# Fitting a minibinder to a methyltransferase

How can a helical binder cover exposed hydrocarbon while accommodating the charges and backbone groups beside it? That is the problem at this site on a class I SAM-dependent methyltransferase from the Rhizobium/Agrobacterium group. The structures and binding effects here are computed and would need experiments to confirm them.

Target sequence: MKLYESISFDEVHRNILDLLPEPPAAVLDIGAGSGRDAAALCVRGYVVTAVEPAKMLREEAARLHRELPIEWIEDSLPLLRRMGNRQFDLILISAVWMHLTKSTRRSAVHRLGRLLKPGGRVVVTFREGPADPIRAFSPVRLGEVLADSQSAGIQVIRQVEDPDRLERGKSQWTTVVLEKPL

Starting 72-residue minibinder: MRSEAEIRRDYEEIRREILEAIALLERGDREAARERFLRIFRRLDEDPLLDYSDFREEMLELSRLFEALERR

In silico complex, binder last:
């Protein structure tokens, strides 16, 4: 059965589709939530590890996608302790970053650098802009991401701003792709 | 295709549902809160115009409260 998530994945992540590794490749999905991205990646032939710290979310997502060989793990940024010495070709972090503190974000970038294979990429998507009265989040400054990446020895290779597709509260989505040197 | 106003109304409704689930947990009505959580989860997963990430902090808090009650 084809999963609806594949179509939604291409639309949501249209700005980075050309940067995905050739499958099969090791992919880490951090803050996997309901598993929409993890499932879409799994259907595309990637070897997917999905990290979600919230037990009820993780258990329900695992049940929903139980026919897919997704590895579900309780773990979280910045330490990702359960990842140990594992390395990945792609790390996807969608809409998690704006909920981290500044110091946590800095620690996370350094940890991500160690979890990347040479030439591996991290895709971080986050919202920028003033607080929305319907939802609260801590604004992310792009300069902060750039500085943290430089300190961790990984390179920003793409930066794309995309208006909130619903134009809610002047927020916009930013996608940043980090790459570990060969 | 839903309008921006309709989607905003959906978001307001979902946020209200999350807050009610939290209130149910604070009152100790764990089963009612779980049923509401599952309905919210399914709604967010099944609707491509709704973005789970917009409710991440609230859903994490709800999950933490459930876990705390399980350990008591």
């Amino acid at each position: 059965m084809k999963l609806y998530e594949s179509i939604s994945f291409d639309e949501v992540h249209r700005n980075i589709l050309d940067l995905l590794p050739e499958p099969p490749a090791a992919v880490l999905d951090i803050g996997a939530g309901s598993g929409r991205d993890a499932a879409a990646l799994c259907v595309r032939g990637y070897v997917v590890t999905a990290v979600e710290p919230a037990k009820m979310l993780r258990e329900e997502a695992a049940r929903l996608h139980r026919e897919l060989p997704i590895e579900w793990i309780e773990d979280s940024l910045p330490l990702l302790r359960r990842m140990g010495n594992r390395q990945f070709d792609l790390i996807l972090i969608s809409a998690v970053w704006m909920h981290l503190t500044k110091s946590t974000r800095r620690s996370a970038v350094h940890r991500l650098g160690r979890l990347l294979k040479p030439g591996g990429r991290v895709v971080v998507t986050f919202r920028e802009g003033p607080a929305d009265p319907i939802r609260a989040f801590s604004p992310v400054r792009l300069g902060e991401v750039l500085a943290d990446s430089q300190s961790a020895g990984i390179q920003v290779i793409r930066q794309v701003e995309d208006p909130d597709r619903l134009e809610r509260g002047k927020s916009q989505w930013t996608t940043v792709v980090l790459e570990k040197p060969l | 295709m839903r309008s921006e106003a309709e989607i905003r109304r959906d978001y307001e409704e979902i946020r209200r549902e999350i807050l009610e689930a939290i209130a149910l947990l604070e009152r100790g009505d764990r089963e009612a809160a779980r049923e509401r959580f599952l309905r919210i989860f399914r709604r967010l997963d099944e609707d491509p115009l709704l973005d789970y990430s917009d409710f991440r902090e609230e859903m994490l808090e709800l999950s933490r409260l459930f876990e705390a009650l399980e350990r008591r």

Each step mutates the reference, the best binder so far.

## Step 1: F37→R and E67→L

What if the binder gains a charge on helix 2 and loses one on helix 3?

Prediction: Binding is predicted to be far weaker, so the reference stays. Originally, F37 rests on target M56 and L57, while E67 hydrogen-bonds to the target's K55 backbone. Arginine plausibly suits that greasy patch poorly, and leucine's side chain cannot hydrogen-bond, but the mutant cannot be placed reliably.

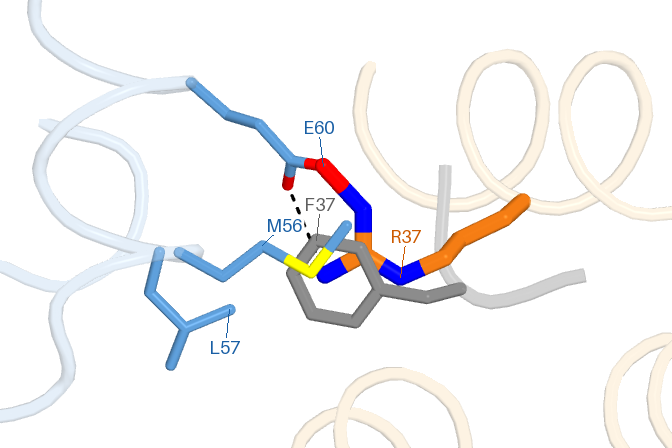
F37→R beside M56, L57 and E60, with the old side chain gray, the new one orange and target residues blue. In every panel, a dashed line is a polar contact in that particular model; only those that persist from model to model count as bonds in the text.

## Step 2: F41→M, Y52→F and D54→T

What comes of giving up a ring, a tyrosine hydroxyl and an acid?

Prediction: Predicted affinity increases, and all three mutations enter the reference. Flexible M41 keeps contact with target L57, E60 and A61. F52 still covers target G33 and L57, suggesting that the hydroxyl is dispensable. T54 gives up salt bridges to target R135 and R168. No single mutation can take the credit.

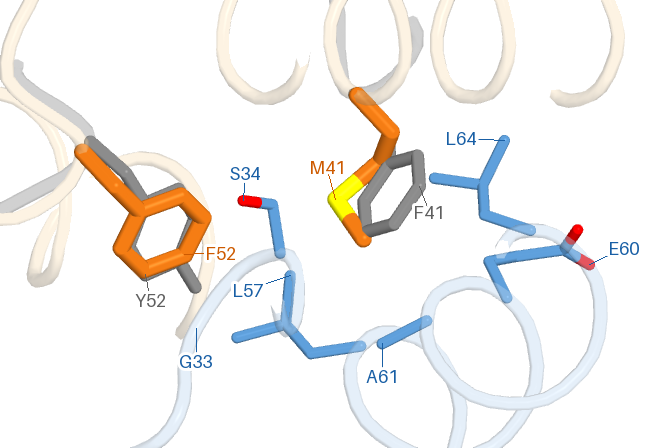
F41→M and Y52→F near target G33, L57, E60 and A61.

## Step 3: Y11→N, D45→Y and L60→S

How do two smaller side chains and a new ring fare?

Prediction: The set is predicted to be harmful and is dropped. N11 loses target L166, and S60 only grazes target L57. Y45 lies against target H65 but lacks aspartate's hydrogen bonds to it and to target S34. Any of these losses could matter.

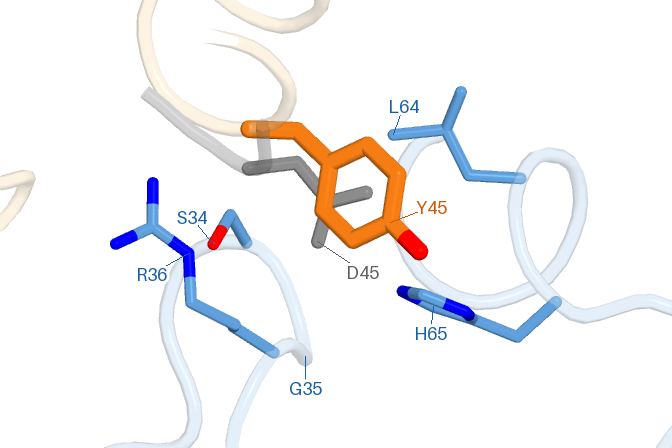
D45→Y among target S34, R36, L64 and H65.

## Step 4: Y11→F

Does this helix 1 hydroxyl matter?

Prediction: Removing it is predicted to be harmless, with no real gain, so Y11 stays. Either ring leans on target L166, a contact that apparently needs no hydroxyl.

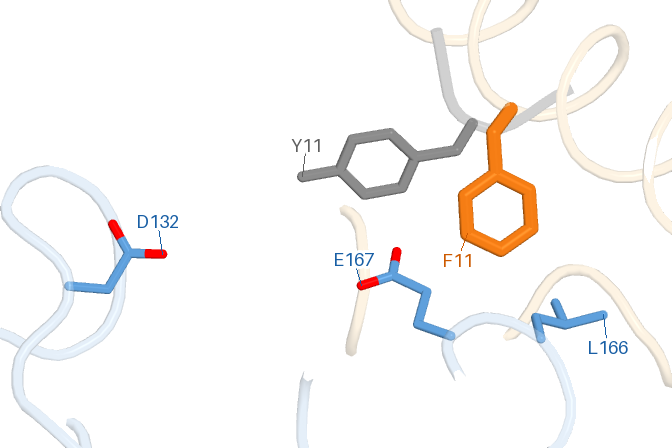
Y11→F near target D132, L166 and E167.

## Step 5: S53→M and E58→F

What does more hydrophobic bulk do on helix 3?

Prediction: Predicted affinity decreases sharply, and neither mutation is kept. Where serine skims the surface, M53 reaches target V12, S94 and A95. F58 retains target I134 and adds D132 and R135. However, binder P48, L49 and L60 lose contacts, suggesting that the bulk shifts the binder's seating.

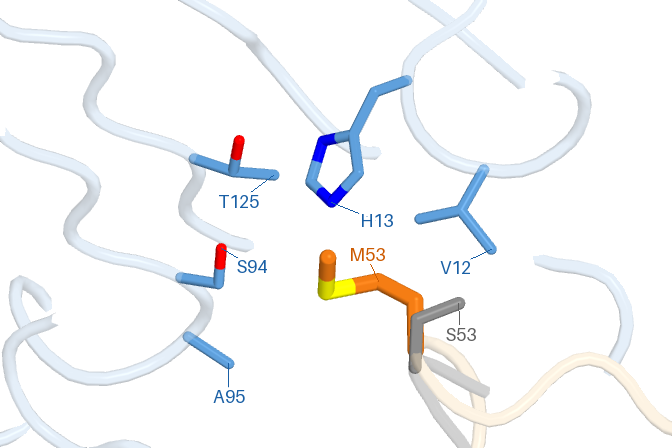
S53→M near target V12, S94 and A95, with the old binder overlaid on the new pose.

## Step 6: E61→R and S63→A

What if helix 3 reverses a charge and sheds a hydroxyl?

Prediction: The pair is predicted to improve binding and joins the reference. R61 brushes target I134, where glutamate has no lasting partner. A63 trades a hydrogen bond to the target's M56 backbone for light contact nearby. Binder T54 and R56 gain contacts with target R135 and A95, respectively, so the benefit may be indirect.

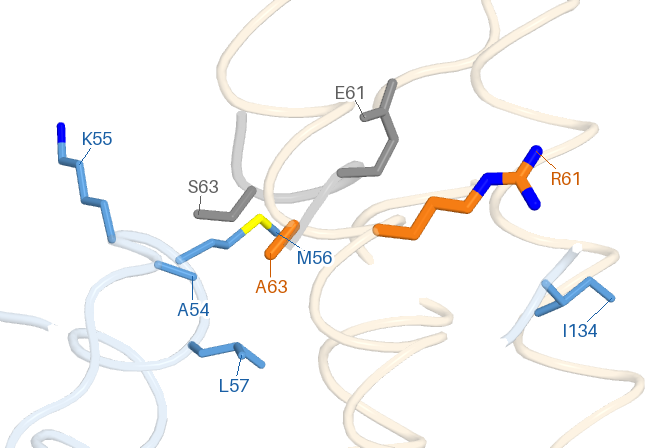
S63→A and E61→R with target A54, M56, L57 and I134.

## Step 7: R15→Y, F37→Y and D45→Q

How does the site respond to two tyrosines and an amide?

Prediction: They are predicted to impair binding severely and are discarded. In the reference, R15 lies near target R135, F37 covers target M56 and L57, and D45 hydrogen-bonds to target H65. Burying a hydroxyl at 37 may be costly, but without a dependable mutant complex the cause remains open.

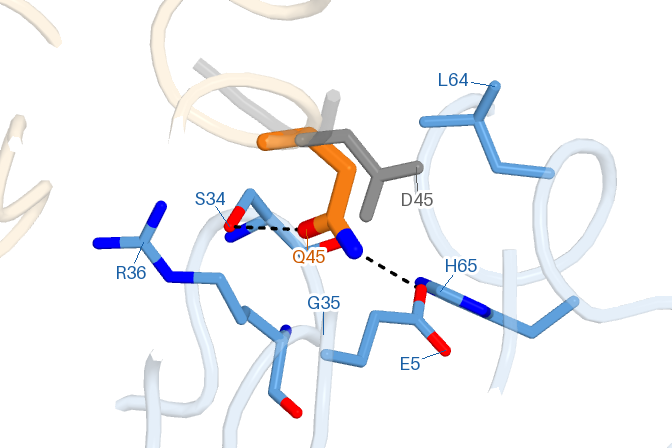
D45→Q near target E5, S34, L64 and H65.

## Step 8: E4→S and F52→Y

What happens when position 4 shrinks and 52 regains its hydroxyl?

Prediction: Predicted binding is weaker, and the reference holds. S4 loses the salt bridge to target R168. Y52 keeps target G33 but leaves S34 and L57, perhaps because its hydroxyl needs a more polar setting.

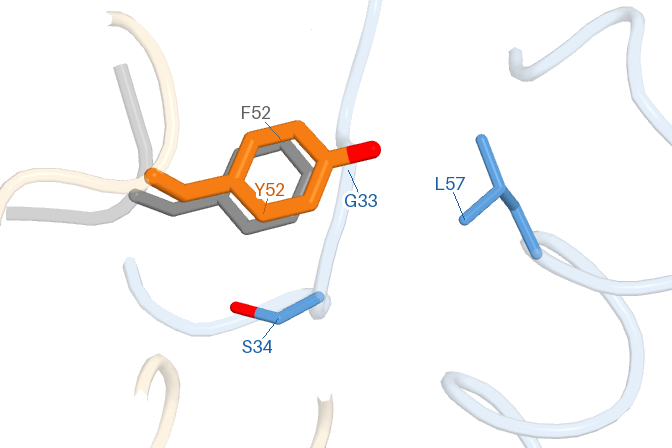
F52→Y beside target G33, S34 and L57.

## Step 9: L38→R

What does a positive charge do here on helix 2?

Prediction: This mutation is predicted to be helpful and is carried forward. Arginine preserves leucine's packing against target E60 and adds a salt bridge to it. That attraction seems to outweigh the like charge of nearby target R63.

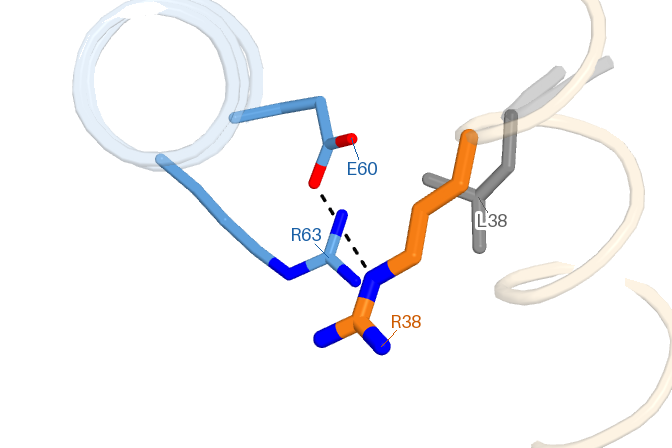
L38→R with target E60 and R63.

## Step 10: E46→Q

Does position 46 need its charge?

Prediction: Predicted affinity is essentially unchanged, so E46 remains. Glutamate rests against target Y4, while the glutamine variant makes a backbone hydrogen bond with it, apparently an even trade.

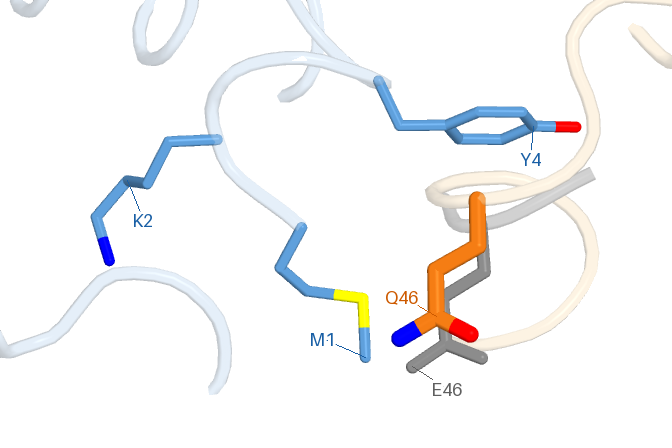
E46→Q near target M1, K2 and Y4.

## Step 11: E4→Q and A63→Y

How do a neutral residue at 4 and a ring at 63 fare?

Prediction: Predicted affinity decreases, and both are set aside. Glancing contacts become fuller: Q4 meets target R168, and Y63 covers target A54, K55 and M56, hydrogen-bonding to the K55 backbone. These gains do not explain the result, though binder E57 does lose target R135.

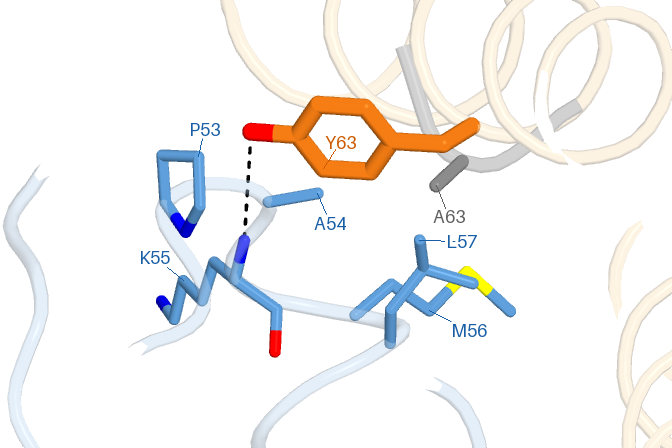
A63→Y beside target A54, K55 and M56.

## Step 12: R38→A, M41→F and F52→H

What if 38 is trimmed, 41 regains its ring and 52 turns polar?

Prediction: The combination is predicted to be very harmful, leaving the reference unchanged. A38 forfeits the salt bridge to target E60, and H52 leaves target G33 and L57 for R36. F41 adds contact with target L64, which evidently does not compensate.

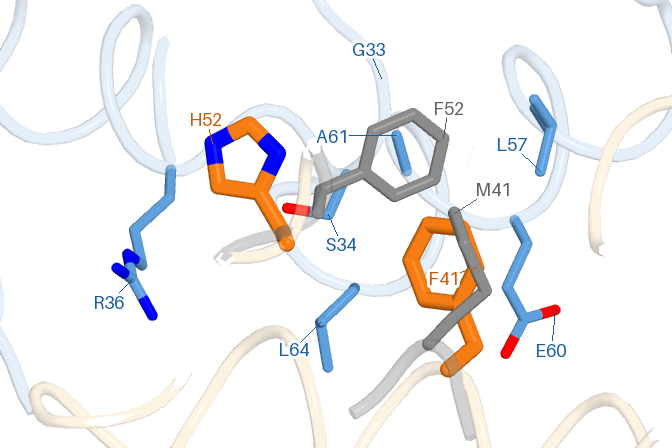
M41→F and F52→H among target G33, R36, L57 and L64.

## Step 13: R38→M, F52→Q and E57→D

What follows from losing a charge, replacing a ring and shortening an acid?

Prediction: Predicted binding is much weaker, so none is adopted. M38 touches target E60 without a salt bridge. Q52 swaps packing on target G33 and L57 for hydrogen bonds to S34, and binder D57 adds one to target H99. The new polar bonds may not repay the cost of shedding water.

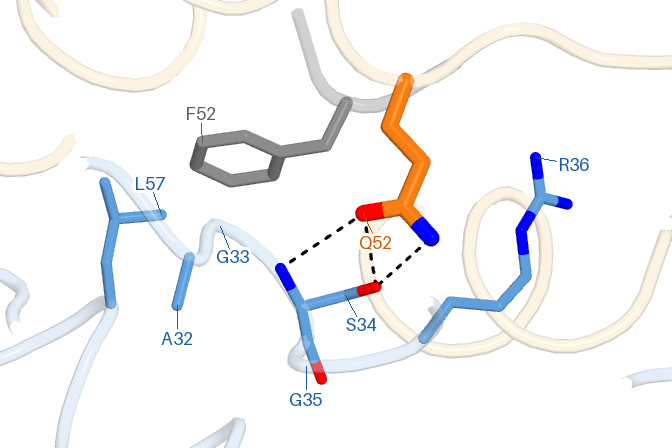
F52→Q near target G33, S34 and L57.

## Step 14: D45→L and L60→E

What if helix 2 loses an acid and helix 3 gains one?

Prediction: Predicted binding is stronger, making this the reference. L45 gives up hydrogen bonds but nestles against target E5, S34, R36 and H65, plausibly relieving repulsion from E5. Binder E60 loses leucine's contact with target L57 and approaches the like-charged target E52. Position 45 thus looks the likelier contributor, though neither is tested alone.

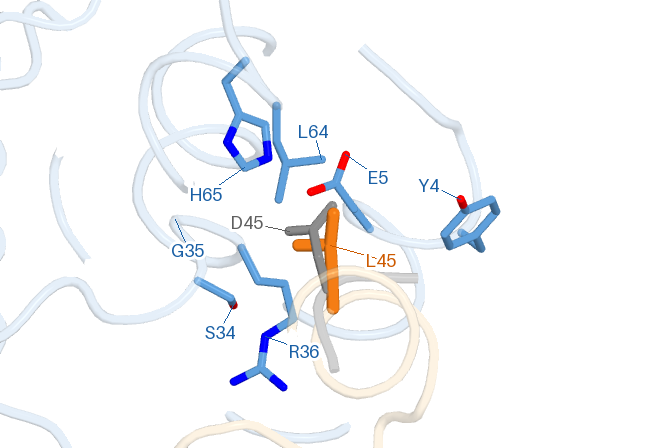
D45→L among target E5, S34, R36 and H65.

## Step 15: E4→H and L49→W

How do rings fare in helix 1 and the loop after helix 2?

Prediction: Together they are predicted to impair binding and are not kept. H4 replaces a like-charge encounter with target E167 by a hydrogen bond. W49 only grazes target R165, where leucine packs, and binder D51 loses its salt bridge to target R36. Tryptophan may be disturbing the loop.

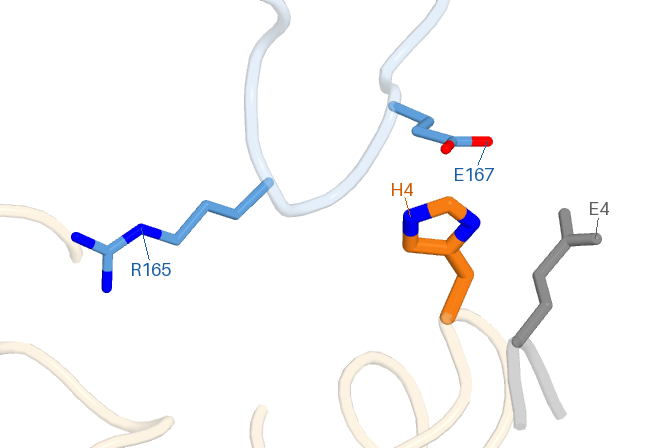
E4→H beside target R165 and E167.

## What this target wants

The best design comes from step 14, with predicted binding far stronger than at the start. It carries L38→R, F41→M, D45→L, Y52→F, D54→T, L60→E, E61→R and S63→A.

Final sequence: MRSEAEIRRDYEEIRREILEAIALLERGDREAARERFRRIMRRLLEDPLLDFSTFREEMERLARLFEALERR

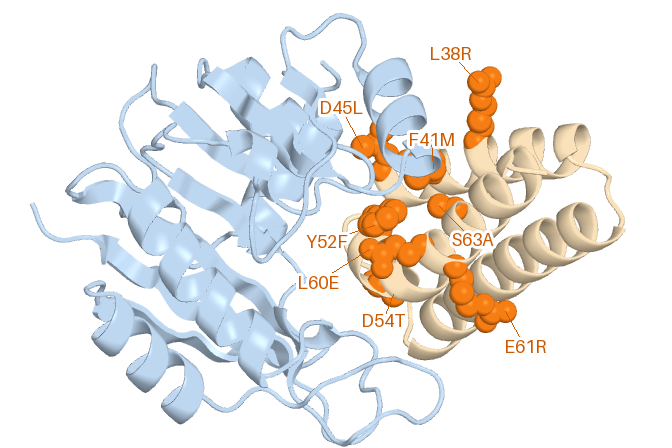
The final complex, with the target pale blue, the binder pale orange and mutated side chains as orange spheres.

The predictions favor a nonpolar center on the binder: F37 over target M56 and L57, M41 against target A61, L45 beside target E5 and H65, and F52 on target G33 and L57. Around it they favor a small residue at 63 and matched charges, with R38 facing target E60, the only gain isolated to one mutation. Binder R56, never varied, pairs with target E52.

The predictions discourage polar replacements at 37 and 52 and extra bulk at 49, 53, 58 and 63, although all of that evidence comes from combined mutations.